Side-chain swaps in a nanobody against a Twortvirinae transcriptional regulator

The target was a transcriptional regulator from Twortvirinae.

Target sequence: MKRMEFEKGESTKQAVEKAVEKYLAKQDRLVPVKEAYEVLSQTNATVARMTYEGFEKIAREQLTEHAMKYM

Starting nanobody: QVQLVESGGGSVQAGGSLRLSCAASGSTFDPRAMGWFRQAPGKEREGVAALRVSTGRTYYADSVKGRFTVSLDNAKNTVYLQMNSLKPEDTALYYCAAFDYSSRRVGGQEAYNYWGQGTQVTVSA

Computed backbone of the complex, before any changes:
Amino acid sequence: MKRMEFEKGESTKQAVEKAVEKYLAKQDRLVPVKEAYEVLSQTNATVARMTYEGFEKIAREQLTEHAMKYM
Amino acid sequence: QVQLVESGGGSVQAGGSLRLSCAASGSTFDPRAMGWFRQAPGKEREGVAALRVSTGRTYYADSVKGRFTVSLDNAKNTVYLQMNSLKPEDTALYYCAAFDYSSRRVGGQEAYNYWGQGTQVTVSA
């Protein structure tokens, strides 16, 4: 079995978390959940297939962690 | 109905220490974050320190890093602010604040939907 085939089994949750992490690494401010969804739904295939509610459920903790820096 | 009550404020000379406490009460208190804000006369209220309950991670304003420590006692629903090496510019009314999962925002001062009445800290030269 090829190593690359196991990596393609990445879950929807994992894919969203990676996309959000990459996006937030470039942000030096609080990022509202709606704004993150609007950007990522246009630039990431996994997020593009999601409803806002589905995205928010997965991304909420990462966005909260980032936002806490800007209390 | 969540209520936050601060204590531990007072007067101290520069270089001194104080420990603020904030007790939370209420039958349904389930905070996402708890923290401390301060407001000096003629200035806007600013964030001082915060703690994210789910991870225990702490966050500090640059002006207090290395001097202040925020911590949480989950068993007592009490958040603390240990303030060391106090300076006259730390003089302010200190507020305890929290937000839970009913907040419309994920962070920032506007996310905090529970606020205490404030406790005065005065640091003399």
């Amino acid at each position: 079995m090829k190593r690359m085939e196991f990596e393609k089994g990445e879950s929807t949750k994992q894919a969203v978390e990676k996309a959000v992490e990459k996006y937030l690494a470039k942000q030096d401010r609080l990022v509202p959940v709606k704004e993150a969804y609007e950007v990522l739904s246009q630039t990431n295939a996994t997020v593009a297939r999601m409803t806002y509610e589905g995205f928010e459920k997965i991304a909420r903790e990462q966005l909260t962690e980032h936002a806490m820096k800007y209390m | 109905q969540v209520q936050l009550v601060e204590s531990g404020g007072g007067s101290v000379q520069a270089g001194g220490s104080l420990r603020l406490s904030c007790a939370a009460s209420g039958s349904t208190f389930d905070p996402r974050a708890m923290g401390w804000f301060r407001q000096a006369p003629g200035k806007e209220r600013e964030g001082v320190a915060a703690l994210r309950v789910s991870t225990g991670r702490t966050y500090y304003a640059d002006s207090v890093k290395g001097r202040f420590t925020v911590s949480l006692d989950n068993a007592k629903n009490t958040v603390y602010l240990q303030m060391n090496s106090l300076k006259p510019e730390d003089t302010a009314l200190y507020y305890c604040a929290a937000f839970d999962y009913s907040s419309r925002r994920v962070g920032g001062q506007e996310a905090y939907n529970y606020w205490g009445q404030g406790t005065q800290v005065t640091v003399s030269a």

All structures and outcomes here were predicted rather than measured, and real binding may differ.

1. Tryptophan in place of Tyr101, in the binder's CDR3 loop, was predicted to be detrimental to binding relative to the starting design. The tyrosine had rested against target Arg60, but the variant could not be placed reliably, leaving no contacts to explain the result. Tyrosine stayed.

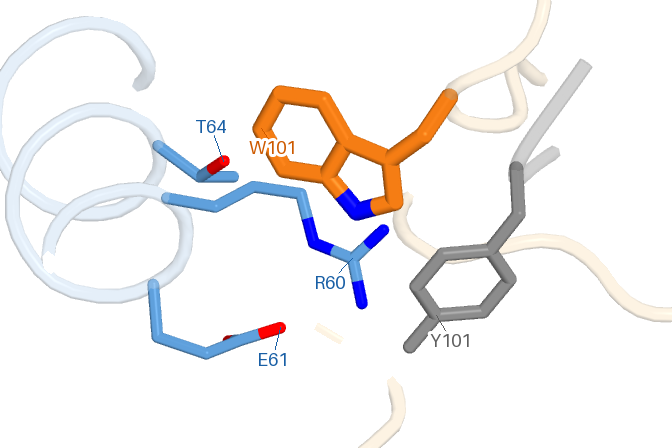
Tryptophan (orange) in place of Tyr101 (gray), overlaid on the earlier pose near target Arg60, Glu61 and Thr64 (blue). Here and below, any dashes link polar atoms that lie close in one sampled model; only those that persist from model to model count as bonds in the text.

2. Phenylalanine in place of Ala50, in CDR2, was expected to make the binder stick less tightly. Alanine had touched target Met71, and no dependable arrangement emerged with the ring, perhaps for lack of room. The swap was dropped.

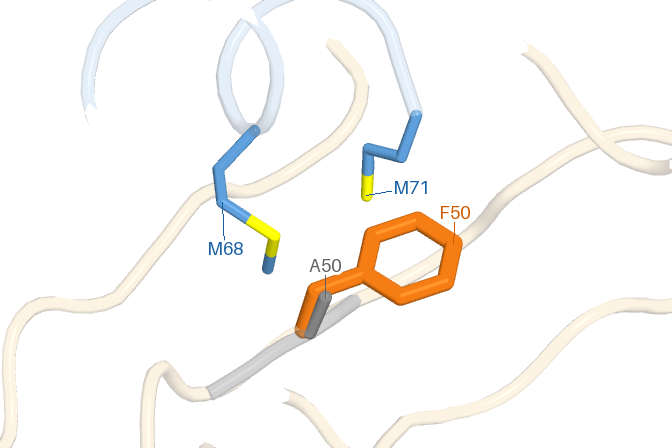
Phenylalanine in place of Ala50, overlaid on the earlier pose beside target Met68 and Met71.

3. Aspartate in place of Arg32 (CDR1), asparagine in place of Tyr59 (CDR2) and tryptophan in place of Tyr112 (CDR3) together helped predicted binding. Arg32 had held a positive charge near target Arg60, whereas Asp32 formed a salt bridge with it. Asn59 traded packing against target Met68 and Lys69 for a hydrogen bond to the Met68 backbone. Where Tyr112 had only grazed the target, Trp112 lay against Ala67, Met68 and Met71 and hydrogen-bonded to the Ala67 backbone. The binder also shifted, bringing its Phe37 onto target Met71 and breaking its Arg52 salt bridge to target Glu61. No swap could be credited alone, and all three entered the running best.

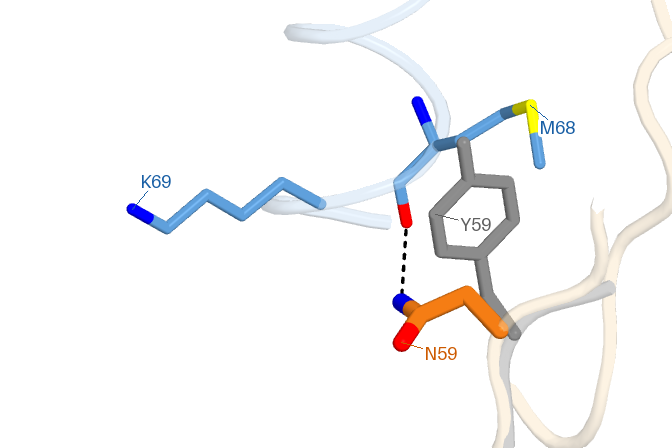
Asparagine in place of Tyr59 near target Met68 and Lys69, with the old binder overlaid on the new pose.

4. Leucine in place of Arg52, in CDR2, stabilized the modelled complex. Arginine had made a salt bridge to target Glu65 and a hydrogen bond to the Glu61 backbone. Leucine gave these up and nestled against target Thr64, Glu65 and Met68, while binder Ser54 gained a hydrogen bond to Glu61. A compact hydrophobic side chain apparently suited this stretch of helix, and it was carried forward.

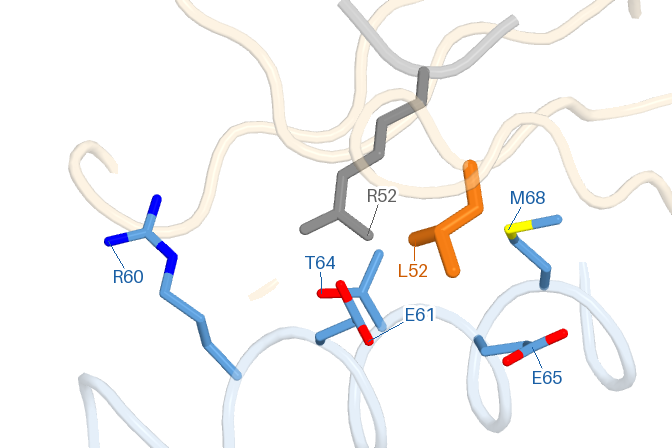
Leucine in place of Arg52, with target Glu61, Thr64, Glu65 and Met68.

5. Isoleucine in place of Asp32 was predicted to be highly detrimental to binding, relative to the running best. Aspartate had paired with target Arg60 and touched Thr64, and the variant had no trustworthy placement. Losing a polar partner for that arginine was a plausible cause, and Asp32 remained.

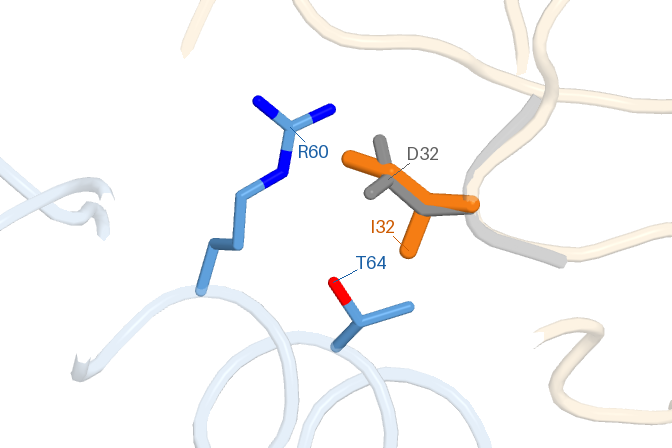
Isoleucine in place of Asp32, overlaid on the earlier pose by target Arg60 and Thr64.

6. Put simply, arginine in place of Tyr101 was expected to make the binder stick far less tightly. Tyrosine had leaned on target Val33 and Arg60, while the variant found no convincing position, possibly because it set one positive charge beside another. It was discarded.

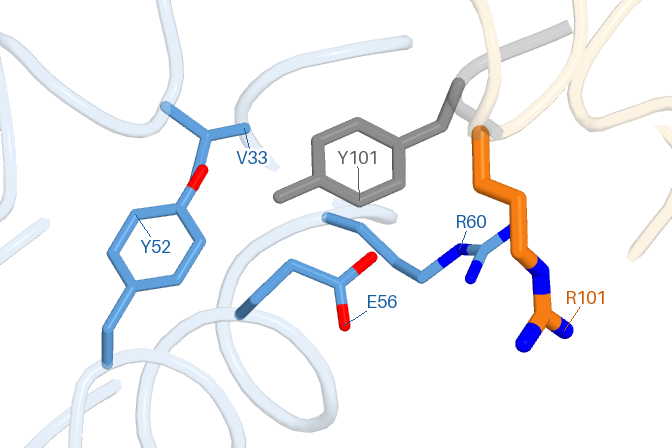
Arginine in place of Tyr101, overlaid on the earlier pose near target Val33, Glu56 and Arg60.

7. Methionine in place of Ala33, in CDR1, hurt predicted binding. It kept alanine's contact with target Met68 and reached Thr64 too, but binder Asn59 lost touch with target Lys69. These small differences did not clearly explain the result. Alanine was retained.

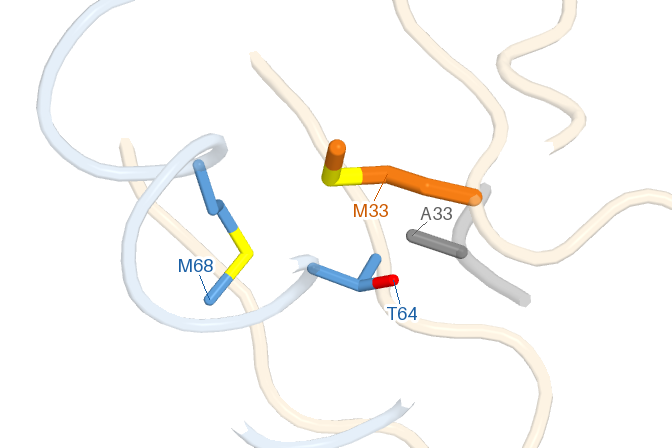
Methionine in place of Ala33, beside target Thr64 and Met68.

8. Phenylalanine in place of Tyr101 greatly destabilized the modelled complex. The ring still met target Val33 and Arg60 and added Leu63 and Thr64, while binder Asn59 parted from target Lys69. Tyrosine's hydroxyl may have mattered, although no hydrogen bond to the target accounted for that. The running best stood.

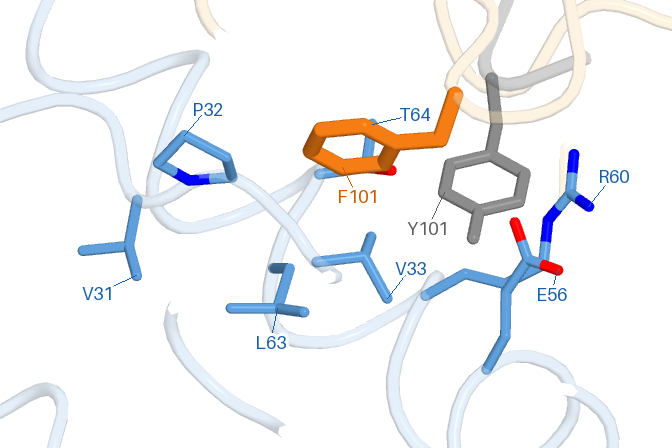
Phenylalanine in place of Tyr101, among target Val33, Arg60, Leu63 and Thr64.

9. Tryptophan in place of Tyr101 was predicted to be highly beneficial for binding, relative to the running best. It preserved the contacts with target Val33 and Arg60, spread onto Leu30, Pro32, Leu63 and Thr64, and hydrogen-bonded to Thr64. Its broad ring and NH group seemed to suit this meeting of loop and helix, and it was adopted. The same swap had lost in trial 1, suggesting that its value depended on the swaps kept since then.

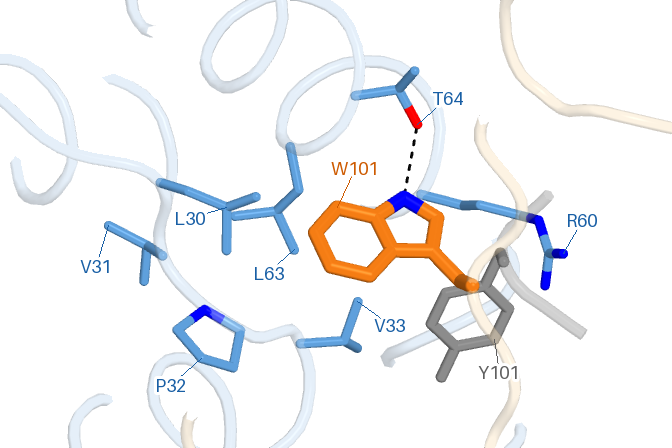
Tryptophan in place of Tyr101, among target Leu30, Pro32, Val33, Arg60, Leu63 and Thr64.

10. Methionine in place of Trp101 was expected to make the binder hold on much less tightly. It still touched target Val33, Arg60, Leu63 and Thr64, but lost Leu30, Pro32 and the hydrogen bond. A flexible hydrophobic chain was apparently no substitute for a ring bearing a polar group, so tryptophan stayed.

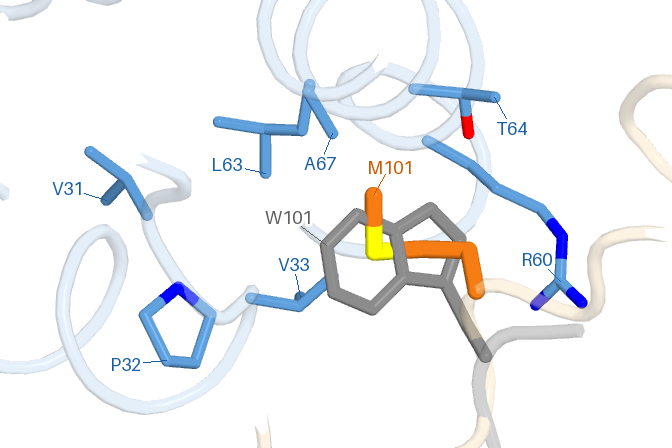
Methionine in place of Trp101, with target Pro32, Val33, Arg60, Leu63 and Thr64.

11. Leucine in place of Asp32, proline in place of Ala33 and serine in place of Thr58 (CDR2) together hurt predicted binding severely. Asp32 had paired with target Arg60, Ala33 had rested on target Met68, and Thr58 had only brushed it. No reliable complex emerged, and the set was rejected. The lost charge echoed trial 5, though proline might also have distorted CDR1.

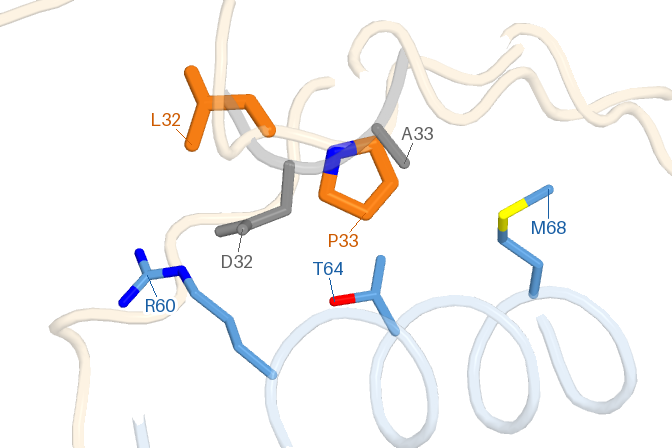
Leucine in place of Asp32 and proline in place of Ala33, overlaid on the earlier pose near target Arg60, Thr64 and Met68.

12. Serine in place of Asp100, in CDR3, left the modelled complex about as stable as before. A salt bridge to target Arg60 disappeared, and serine made no lasting contact. That bridge seemed dispensable, perhaps because binder Asp32 already paired with the same arginine. The running best kept Asp100.

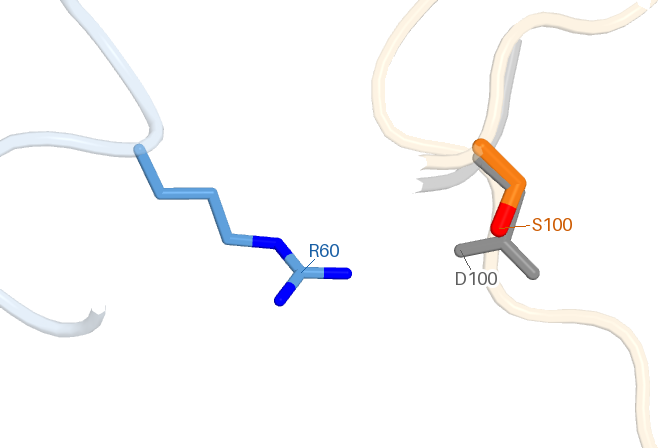
Serine in place of Asp100, near target Arg60.

13. Isoleucine in place of Thr55 (CDR2), arginine in place of Trp101 and glycine in place of Ala111 (CDR3) were predicted to be very detrimental to binding. Thr55 and Ala111 had only skimmed target Glu61 and Leu30, respectively, whereas Trp101 had been extensively engaged. The variant could not be positioned with confidence and was dropped. Arginine was the natural suspect after trial 6, but was not isolated here.

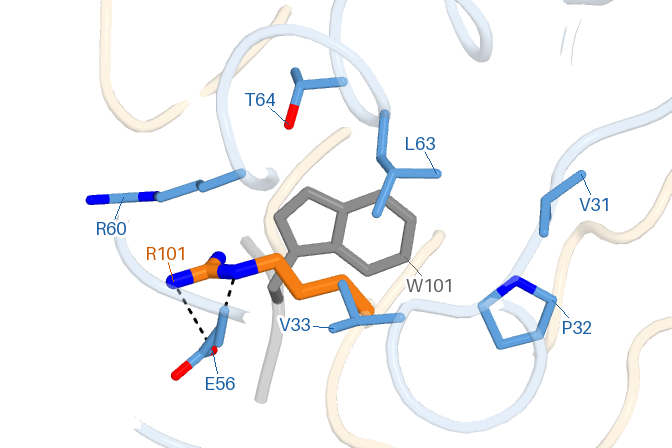
Arginine in place of Trp101, among target Val33, Glu56, Arg60, Leu63 and Thr64.

14. With asparagine in place of Asp100, the binder was expected to stick about as tightly as before. The salt bridge to target Arg60 dwindled to a glancing touch, again suggesting that this charge was optional. The swap was not kept.

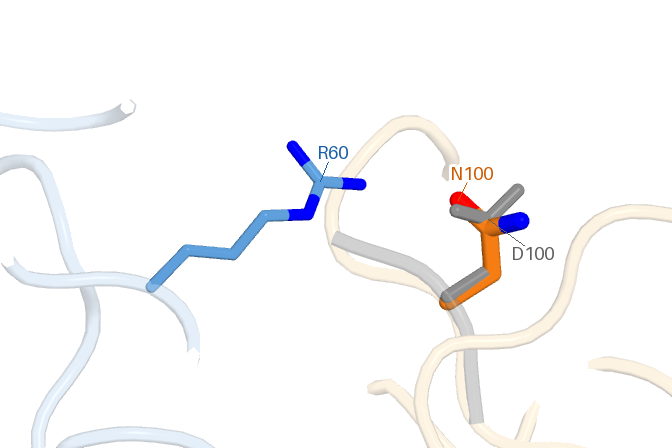
Asparagine in place of Asp100, near target Arg60.

15. Tyrosine in place of Asn59, along with leucine in place of Val106 and aspartate in place of Gly108 in CDR3, hurt predicted binding badly. Tyr59 stayed on target Met68 and added a hydrogen bond to Glu65. However, Leu106 lost valine's contact with target Lys34, Asp108 found no steady partner, and binder Leu52 left target Met68 as binder Phe99 and Trp112 met it. The blame could not be apportioned, and none was carried forward.

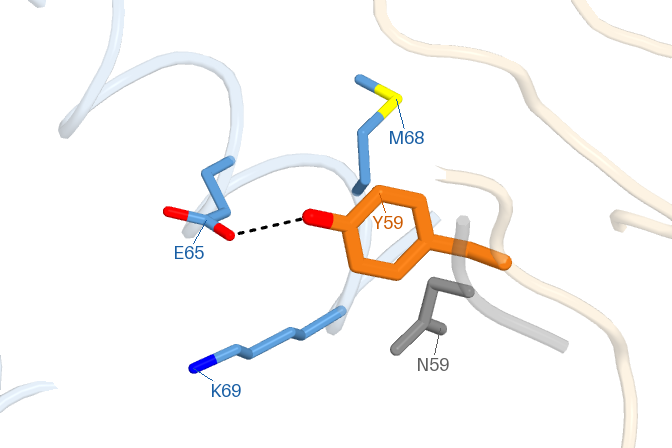
Tyrosine in place of Asn59, beside target Glu65, Met68 and Lys69.

16. Tyrosine in place of Leu52 strongly destabilized the modelled complex. The ring touched target Glu61 and Thr64 but surrendered leucine's contacts with Glu65 and Met68. Binder Ser54, Phe99 and Asp100 also lost interactions, suggesting that the bulky ring disturbed the wider fit. Leucine remained.

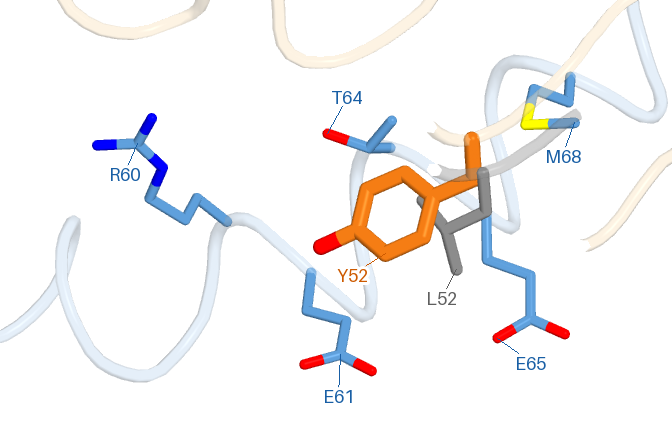
Tyrosine in place of Leu52, with target Glu61, Thr64, Glu65 and Met68.

17. Threonine in place of Ser54 (CDR2), phenylalanine in place of Asn59 and isoleucine in place of Gly108 were predicted to be detrimental to binding, relative to the running best. Phe59 added packing against target Glu65, but Thr54 lacked serine's hydrogen bond to target Glu61, and Ile108 made no persistent contact. Binder Asp32 also lost its packing and Asp100 its salt bridge. The losses may have outweighed the gains, and the set was discarded.

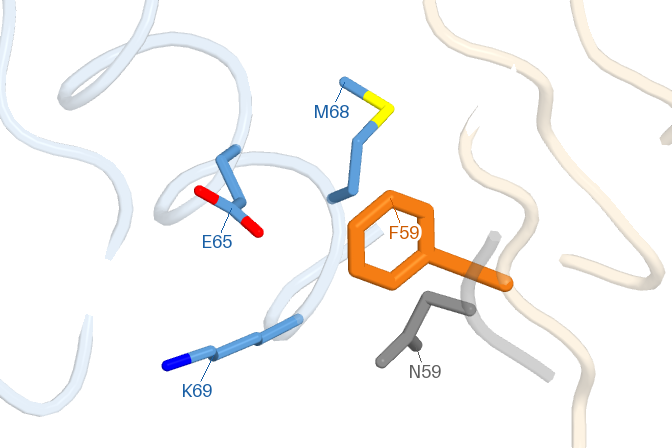
Phenylalanine in place of Asn59, beside target Glu65, Met68 and Lys69.

The overall best came from trial 9 and carried Asp32, Leu52, Asn59, Trp101 and Trp112. Its interface was modelled with confidence, and it was predicted to bind far better than the start.

Final nanobody: QVQLVESGGGSVQAGGSLRLSCAASGSTFDPDAMGWFRQAPGKEREGVAALLVSTGRTNYADSVKGRFTVSLDNAKNTVYLQMNSLKPEDTALYYCAAFDWSSRRVGGQEAWNYWGQGTQVTVSA

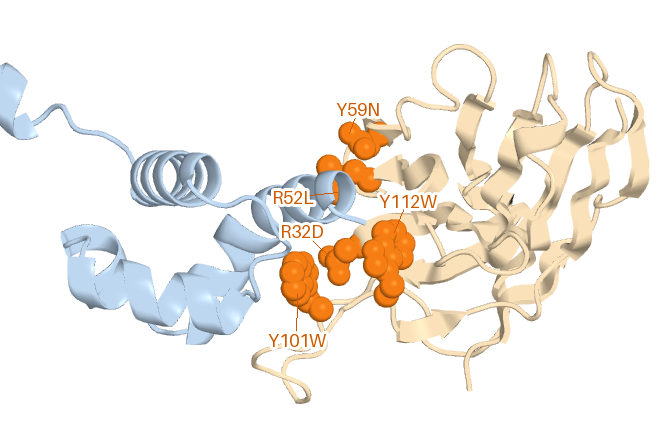
The final complex, with the target pale blue, the binder pale orange and the changed side chains as orange spheres.

For this target, the predictions favored tryptophan at binder position 101, spanning the target's Leu30 to Val33 stretch and the helix around Thr64. They also favored a negative charge at binder position 32, facing target Arg60, and a compact hydrophobic leucine at 52, against target Thr64, Glu65 and Met68. Small alanines at binder positions 33 and 50 helped cover target Met68 and Met71, alongside binder Phe37, Asn59 and Trp112, though the last two were never tested alone. Binder Ser54 and Arg57 supplied polar partners for target Glu61 and Glu65, while binder position 100 tolerated losing its charge.

On the binder, the predictions argued against arginine, methionine or phenylalanine at 101, hydrophobic side chains at 32, added bulk at 33 or 50, and tyrosine at 52.